Designing a minibinder against OsmF

The site on OsmF, a putative osmoprotectant uptake substrate-binding protein from Pseudomonadota, mixes oily side chains with hydroxyls, carboxylates and exposed backbone. A binder has to fit this surface while compensating any polar group it takes away from water.

Target sequence: MKRSLIGLTVLTTASLLTLTAAQASGPVVVSSKIDTEGSVLGQLIIQRLEQAGIEVEDRLQLGGTSIVRSALKAGEIDLYPEYTGNGAFFFDMADSDVWNDAGEAYATVRDLDAEEGLVWLMPADANNTWAMSVRGDLAREHGLATLEDLTDYLAEGGEFKFAASAEFVESEQALPAFQQAYGFELSSDQLLVLSGGNTAATMRAAAQQTSGVNAAMTYGTDGGLGALDLVVLEDTLGVQPVYQPAPVVREAVLEAHPEIESLLATVFQALDLETLQRLNGQVAVDGLDPRRVAEDFLADLPE

Starting binder, 75 residues: MSIYKKMYKILIELAKEIVDKNDEEIEELAEEVKKILKELAEKSGDIEKYKFFEKLVEDAVEEQLVVRKHGIQVR

Here is the predicted structure of the unmutated complex.
Amino acid sequence: MKRSLIGLTVLTTASLLTLTAAQASGPVVVSSKIDTEGSVLGQLIIQRLEQAGIEVEDRLQLGGTSIVRSALKAGEIDLYPEYTGNGAFFFDMADSDVWNDAGEAYATVRDLDAEEGLVWLMPADANNTWAMSVRGDLAREHGLATLEDLTDYLAEGGEFKFAASAEFVESEQALPAFQQAYGFELSSDQLLVLSGGNTAATMRAAAQQTSGVNAAMTYGTDGGLGALDLVVLEDTLGVQPVYQPAPVVREAVLEAHPEIESLLATVFQALDLETLQRLNGQVAVDGLDPRRVAEDFLADLPE
Amino acid sequence: MSIYKKMYKILIELAKEIVDKNDEEIEELAEEVKKILKELAEKSGDIEKYKFFEKLVEDAVEEQLVVRKHGIQVR
């Protein structure tokens, strides 16, 4: 019989329970759409936030509109550039004309998305919508700046041949809508209808004067416009919906980083039509890295 | 490459491929892609991620079908 009591050493771990307040935040996850403009806008956002000391995770060029939007709504990404007129698609409002005015389009999608915990920040002035563009030499020779000018030019018997997709020619919201609003009609002899529907082909046809083409279906911010000396004719009547890019951020992320709003406003307020065309052209036409394009732009940004 | 980066790459390829396909071909391709994503999610041990990626496939298909039906822009 021997009971050996070895003393209970009570290790009072007076652990300093450093209540590490869970640092709100990992990095801000920035994404974009897959296209050239998505890479440009996404890099501008990333680099502007990083300059301000905000940690960022790069998930640029994630996919098409629905993929990137669904990722935002699920919290898989925190911020990406989106277009105001896509509100018509998101909210099944394609029949509404609110999308045809820049201010109404922005206010509508902003207010609807606020109910979803998504915050729309300052939009760029650049409008990435369907456009009719003409060769620069034609525009300068005849003073063409607007679709009204085109109507006058056509009424005077001006030579005009327009390269477009079948979709643009046939969709009631595209060429027919422009013709009705501005009071012109293109004959079949004035059209070169291209299969495949991309604006690289229509712009090339105008630049090369293929089959006498001197005008092209484009998007307002197409990077080839500057490089190929093509001029967007202004849609003064607002026939097309307005697609101005704006940063869209999850409300919780903006609450954690309220400075994001003013930081990105300094960038997006500088993105007029010609500026965004040029940046897109540096990537799409000149083959430059969008990271470098964004870096150079931000370094030269006027104060 | 992380399993999630691989899943997003597959979605990018789906989005590129459906542009030129008819509605029946799009639906068939979407089902093939969902099967691949399910296998990847099971390998990762995170089946909840499959539910998210399944939704992304369906959203991409729906976008293409709605654009065709209504002749609208989606930028």
């Amino acid at each position: 019989m021997k009971r050996s009591l070895i003393g209970l050493t009570v290790l009072t771990t007076a652990s300093l329970l450093t209540l590490t307040a869970a640092q709100a935040s990992g990095p801000v996850v920035v994404s974009s759409k897959i296209d050239t403009e998505g890479s440009v806008l996404g890099q501008l956002i990333i680099q502007r936030l990083e300059q301000a000391g905000i940690e960022v995770e790069d998930r640029l060029q994630l996919g098409g509109t629905s993929i990137v939007r669904s990722a935002l709504k699920a919290g898989e990404i925190d911020l990406y550039p989106e277009y105001t007129g896509n509100g018509a698609f998101f909210f099944d409002m394609a029949d509404s004309d609110v999308w045809n005015d820049a201010g109404e389009a922005y206010a509508t999608v902003r207010d609807l998305d606020a109910e979803e915990g998504l915050v729309w920040l300052m939009p760029a002035d650049a409008n990435n919508t369907w456009a009719m563009s003409v060769r620069g030499d034609l525009a300068r020779e005849h003073g063409l700046a607007t679709l009204e000018d085109l109507t006058d030019y056509l009424a005077e018997g001006g030579e005009f041949k327009f390269a477009a997709s079948a979709e643009f020619v046939e969709s009631e919201q595209a060429l027919p809508a422009f013709q009705q609003a501005y009071g012109f009609e293109l004959s079949s002899d004035q059209l070169l209808v291209l299969s495949g529907g991309n604006t690289a082909a229509t712009m090339r046809a105008a630049a090369q004067q293929t089959s006498g083409v001197n005008a092209a279906m484009t998007y307002g911010t197409d990077g080839g416009l500057g490089a190929l000396d093509l001029v967007v004719l202004e849609d003064t009547l607002g026939v097309q919906p307005v697609y101005q890019p704006a940063p869209v951020v999850r409300e919780a992320v903006l609450e954690a980083h309220p400075e994001i709003e003013s930081l990105l406003a300094t960038v997006f307020q500088a993105l007029d039509l010609e500026t965004l065309q040029r940046l897109n052209g540096q990537v799409a036409v000149d083959g430059l890295d969008p990271r470098r394009v964004a870096e150079d732009f931000l370094a030269d940004l006027p104060e | 490459m992380s399993i999630y980066k691989k899943m997003y790459k597959i979605l990018i390829e789906l989005a590129k491929e459906i542009v030129d396909k008819n509605d029946e071909e799009i639906e068939e391709l979407a089902e093939e892609v969902k099967k691949i994503l399910k296998e990847l999610a099971e390998k990762s041990g995170d089946i909840e991620k499959y539910k998210f990626f399944e939704k992304l496939v369906e959203d991409a298909v729906e976008e293409q079908l709605v654009v065709r039906k209504h002749g609208i822009q989606v930028r």

All structures and outcomes here are computed predictions, and nothing is measured in a laboratory. Each mutant is made from the best design so far, called the reference, and compared with it. Changes are always in the binder, and the residues they contact belong to OsmF.

1. Q: What follows from Ile12 to Leu, Glu63 to Ser, Gln73 to Glu and Arg75 to Glu? Ile12 touches OsmF's Ile34 and Leu62, and Glu63 hydrogen-bonds to Ser66. In the binder's tail, Gln73 bonds to Thr129, Trp130 and Gln240, while Arg75 lies against Tyr83, Tyr219 and Tyr243.
A: The mutant comes out far behind in the prediction, with no reliable placement. Two new acids may suit the tail's aromatic surroundings poorly, though no change is tested alone.

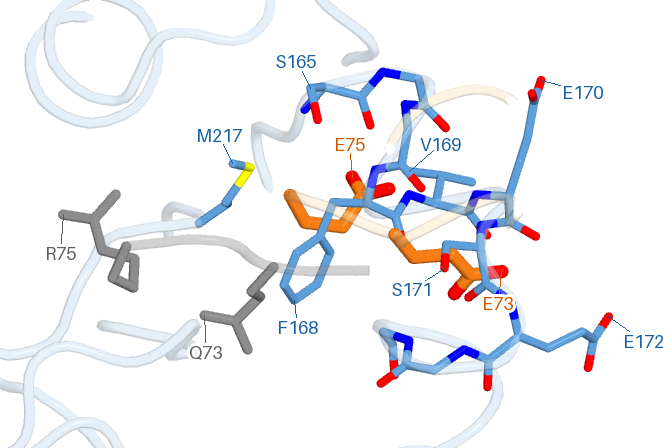
Arg75 to Glu and Gln73 to Glu, overlaid on the reference pose near OsmF's Glu167, Ser171 and Met217, with old side chains gray, new ones orange and target residues blue. Dashes in these pictures mark polar contacts in a single prediction; the text counts only contacts that most of the models share.

2. Q: How do Phe52 to Tyr and Ala60 to Lys fare? Both sit in helix 3, where Phe52 meets the target's Ala71, Ala74 and Glu76, and Ala60 meets Ile67.
A: The prediction puts the pair far behind, and its contacts are uncertain. A long, charged lysine may fit badly beside Ile67, or the added hydroxyl may interfere.

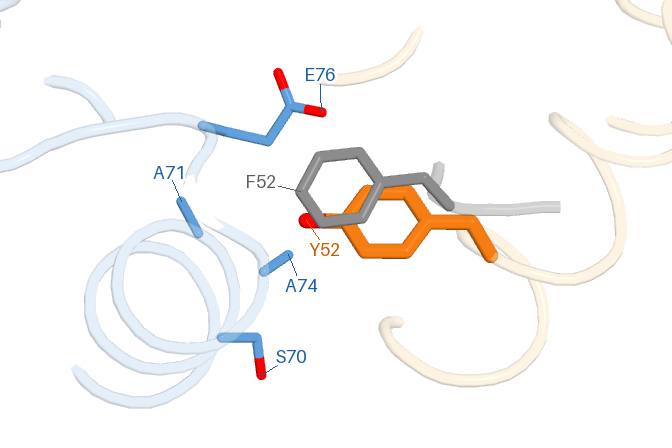
Phe52 to Tyr beside OsmF's Ala71, Ala74 and Glu76.

3. Q: What about Leu56 to Val, Ala60 to Pro, Glu63 to Asp and Val74 to Leu? The first two positions touch OsmF's Ile67, Glu63 bonds to Ser66, and Val74 rests on Thr65 and Phe89.
A: This combination lands far behind, without a dependable pose. Proline disrupts helical hydrogen bonding and is a natural suspect, but the other changes may contribute.

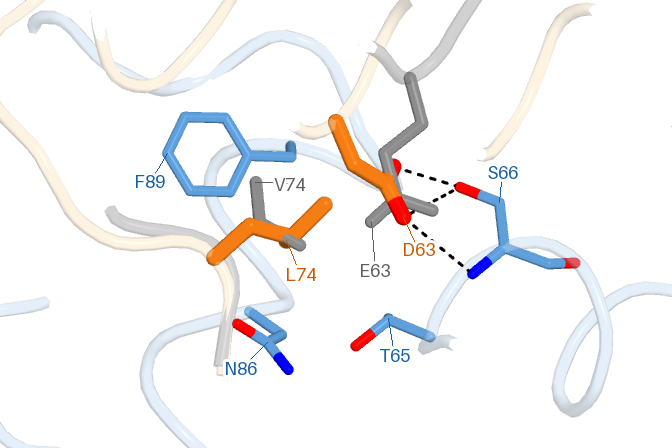
Glu63 to Asp and Val74 to Leu near OsmF's Thr65, Ser66 and Phe89.

4. Q: Leu56 lies against the target's Ile67. What does Leu56 to Phe do alone?
A: It comes out far behind in the prediction, and no clear complex emerges. Both residues are hydrophobic, so the ring's size or shape is the likely difficulty.

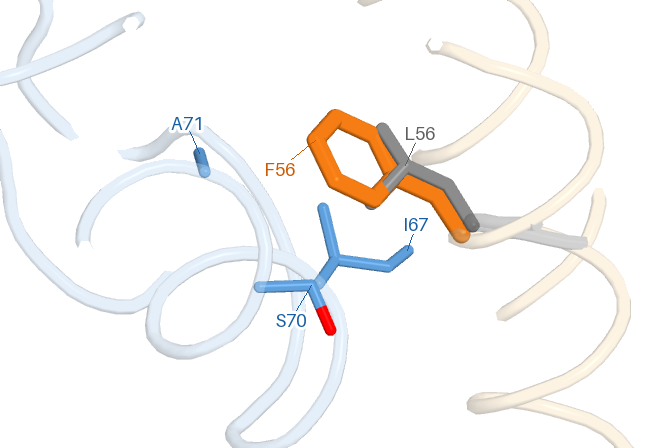
Leu56 to Phe, overlaid on the reference pose by OsmF's Ile67, Ser70 and Ala71.

5. Q: What happens with Leu11 to Phe and Val66 to Ala? Leu11, in helix 1, touches OsmF's Ile67, and Val66, in helix 3, touches Phe89.
A: The mutant falls behind and cannot be placed with confidence. Crowding at Ile67 or thinner coverage of Phe89 could be responsible.

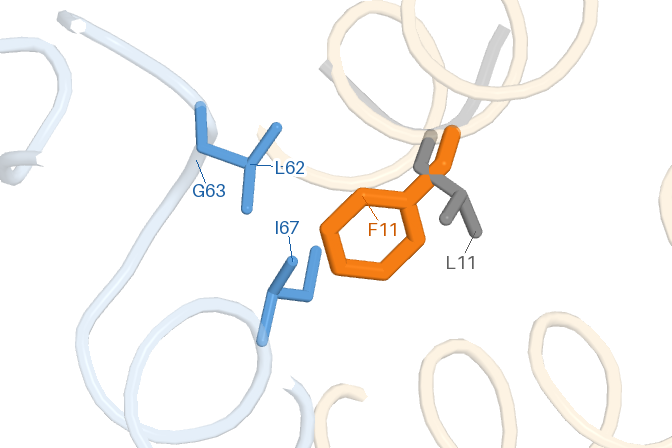
Leu11 to Phe, overlaid on the reference pose by OsmF's Leu62, Gly63 and Ile67.

6. Q: Neither Ala15 in helix 1 nor Asp23 in helix 2 keeps a steady contact with the target. How do Ala15 to Glu and Asp23 to Glu compare?
A: They come out far ahead in the prediction, and both enter the reference. Glu15 hydrogen-bonds to the backbone of OsmF's Gly64 and leans on Ile67, while Glu23 has no lasting contact. Although not isolated, Glu15 is the likelier cause, since its carbon stem can cover an oily surface while its tip accepts a hydrogen bond.

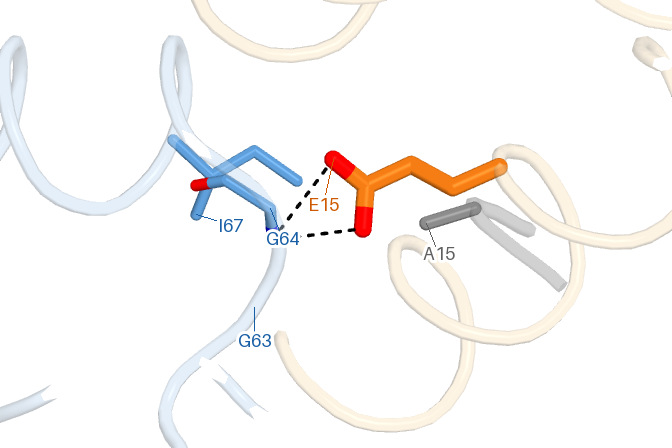
Ala15 to Glu beside OsmF's Gly63, Gly64 and Ile67.

7. Q: What results from Tyr8 to Lys, Leu56 to Phe, Gln73 to Arg and Arg75 to Ala? Tyr8 covers the target's Leu62 and Ile67, Leu56 also meets Ile67, and the two tail residues bond to the stretch from Asn128 to Trp130.
A: The mutant trails far behind, with no trustworthy pose. Phe56 has already been costly alone, so this says little about the other changes.

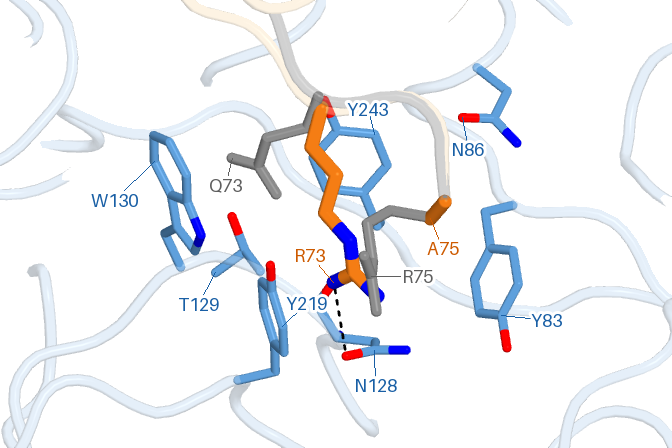
Arg75 to Ala and Gln73 to Arg among OsmF's Tyr83, Asn128, Trp130 and Tyr243.

8. Q: Phe52 now rests on OsmF's Ala74 and Glu76. What is the effect of Phe52 to Glu?
A: This single change comes out far behind in the prediction, leaving the binder's position unresolved. It probably gives up nonpolar packing while setting a negative charge against Glu76.

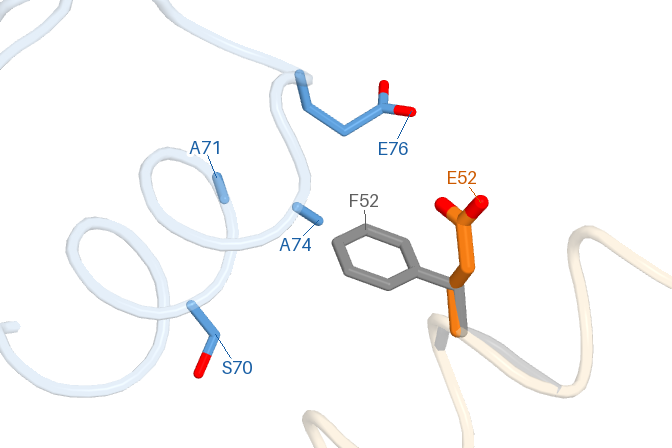
Phe52 to Glu, overlaid on the reference pose by OsmF's Ala71, Ala74 and Glu76.

9. Q: His70, at the end of helix 3, only grazes the target's Gln173. How does His70 to Lys fare?
A: The prediction places it ahead, and Lys70 is carried forward. It forms a salt bridge with OsmF's Asp92, which suggests that lysine's reach and dependable positive charge suit this acidic spot.

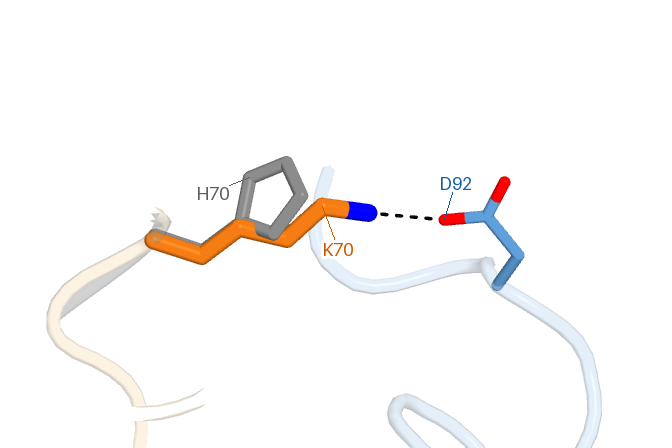
His70 to Lys with OsmF's Asp92.

10. Q: What about Leu11 to Phe with Glu15 to Tyr? Both old residues touch OsmF's Ile67, and Glu15 also bonds to the Gly64 backbone.
A: The pair ends up far behind, and its contacts cannot be read reliably. Two rings may crowd Ile67, and the carboxylate that reached Gly64 is gone.

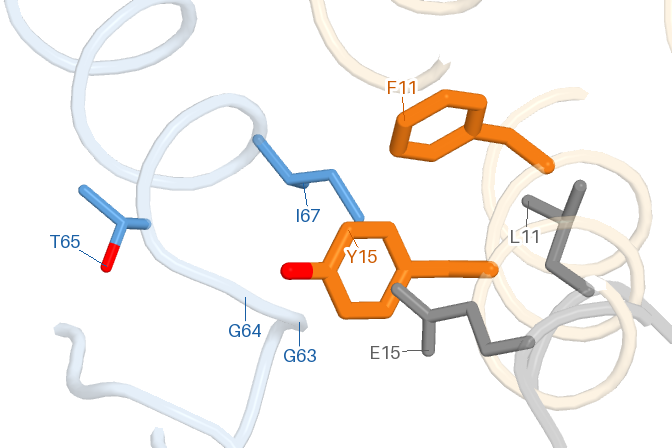
Glu15 to Tyr and Leu11 to Phe near OsmF's Gly64, Thr65 and Ile67.

11. Q: How does helix 3 respond to Leu56 to Val, Asp59 to Met, Ala60 to Val and Glu62 to Lys? Leu56 touches the target's Ile67, Asp59 bonds to Ser70, Ala60 brushes Ser66 and Ile67, and Glu62 has no steady partner.
A: The mutant comes out ahead in the prediction, and all four changes join the reference. Met59 and Lys62 settle against OsmF's Phe89, and the Met59 backbone bonds to Ser66. The valines keep their predecessors' contacts, while the binder's Lys70 switches from Asp92 to Asp95. Fuller burial of Phe89 plausibly helps, but the credit belongs to the set.

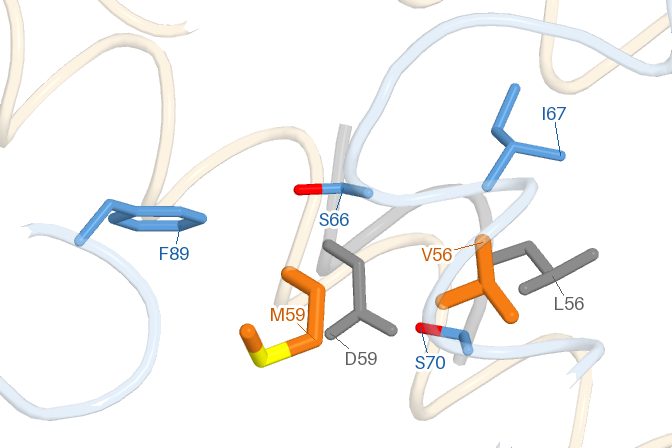
Asp59 to Met and Leu56 to Val near OsmF's Ser66, Ile67, Ser70 and Phe89.

12. Q: What follows from Glu15 to Thr, Phe52 to Leu, Lys70 to Leu and Arg75 to Ser? On OsmF, Glu15 reaches Gly64, Phe52 covers the patch around Ala74, Lys70 pairs with Asp95, and Arg75 meets Asn128 and the tyrosines.
A: Together they come out behind. The Gly64 bond and Asp95 salt bridge vanish, and Leu52 covers less surface. Ser75 keeps its backbone bonds and Tyr83 but loses Asn128, Tyr219 and Tyr243. Any of these losses could matter.

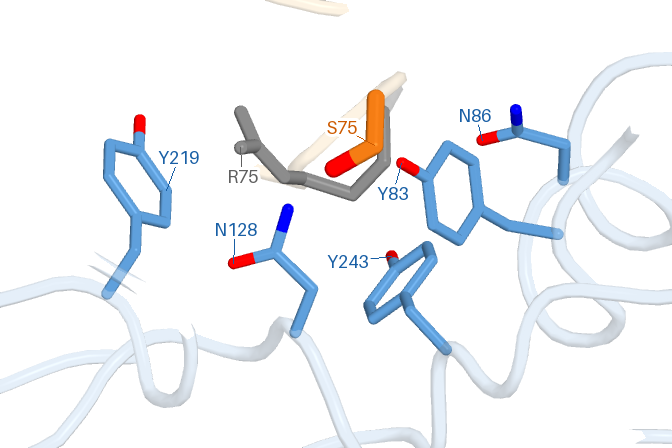
Arg75 to Ser among OsmF's Tyr83, Asn128, Tyr219 and Tyr243.

13. Q: Met59 and Val66 both lie on the target's Phe89. What do Met59 to Asp and Val66 to Ala do?
A: In the prediction they fall far behind. Asp59 retains the backbone bond to Ser66 but leaves Phe89, which Ala66 still touches, and the binder's Ile12 loses Ile34 and Gly63. Reduced nonpolar contact is a reasonable explanation, though the two changes are not separated.

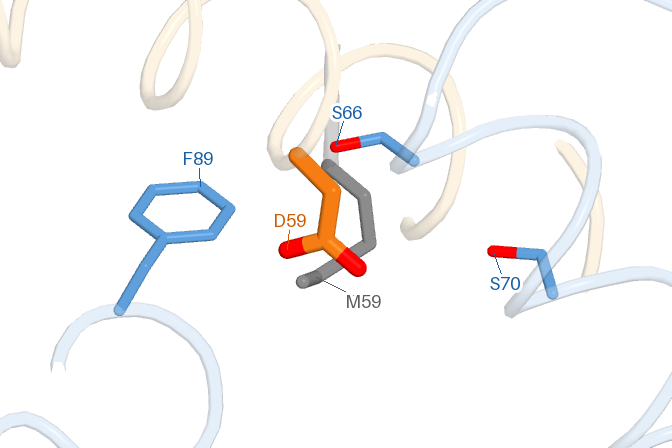
Met59 to Asp near OsmF's Ser66, Ser70 and Phe89.

14. Q: How do Phe52 to Tyr and Val74 to Tyr compare? Phe52 touches OsmF's Ser70, Ala71, Ala74 and Glu76, and Val74 touches Thr65 and Phe89.
A: This mutant comes out behind the reference. Tyr52 gains a bond to the Ala71 backbone, and Tyr74 meets Asn86, Ala88 and Phe89. Meanwhile the binder's Val66 leaves Phe89, and Arg75 loses its bond to the Asn128 backbone. These mixed shifts do not clearly explain the result.

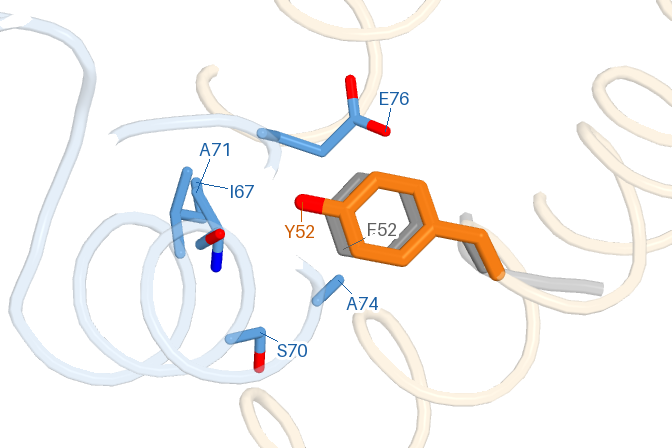
Phe52 to Tyr beside OsmF's Ser70, Ala71, Ala74 and Glu76.

15. Q: What happens with Val56 to Leu and Glu63 to Val? Val56 touches the target's Ile67, while Glu63 bonds to the side chain and backbone of Ser66 and touches Phe89.
A: The prediction leaves this pair far behind. Leu56 shifts to Ser70, and Val63 keeps Phe89 but loses Ser66. The binder's Met59 also loses Ser66, and Lys70 loses Asp95. Since leucine at 56 serves in earlier references, removing Glu63 seems the likelier cause.

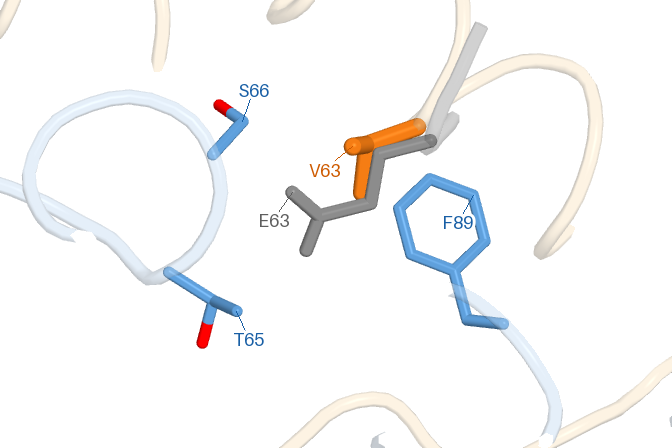
Glu63 to Val near OsmF's Thr65, Ser66 and Phe89.

The best design is mutant 11, which comes out far ahead of the start and has a confidently predicted interface. It carries Ala15 to Glu, Asp23 to Glu, Leu56 to Val, Asp59 to Met, Ala60 to Val, Glu62 to Lys and His70 to Lys.

Final sequence: MSIYKKMYKILIELEKEIVDKNEEEIEELAEEVKKILKELAEKSGDIEKYKFFEKVVEMVVKEQLVVRKKGIQVR

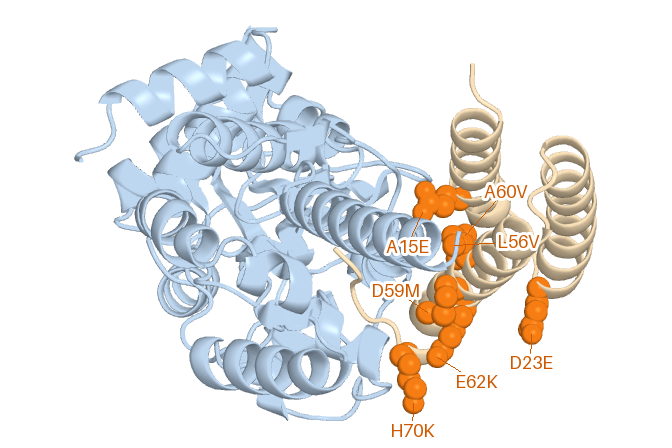
The final complex, with OsmF pale blue, the binder pale orange and side chains that differ from the start as orange spheres.

The predictions favor a binder that covers OsmF's oily spots and hydrogen-bonds beside them. The target's Ile67 is covered by Tyr8 and aliphatic residues at 11 and 56, its Phe89 by Met59, Val66, Val74 and Lys62, and its Ala74 patch by Phe52. Glutamates at binder positions 15 and 63 reach Gly64 and Ser66, and lysine at 70 complements the nearby aspartates. The favored tail keeps Gln73 and Arg75, which combine hydrogen bonds with aromatic contacts, although neither is changed alone.

The clearest things to avoid are phenylalanine at 56 and glutamate at 52, each tested singly. With less certainty, because they come in combinations, the predictions also disfavor rings at 11 and 15, proline or lysine at 60, alanine at 66, acidic side chains in the tail and the loss of Glu63.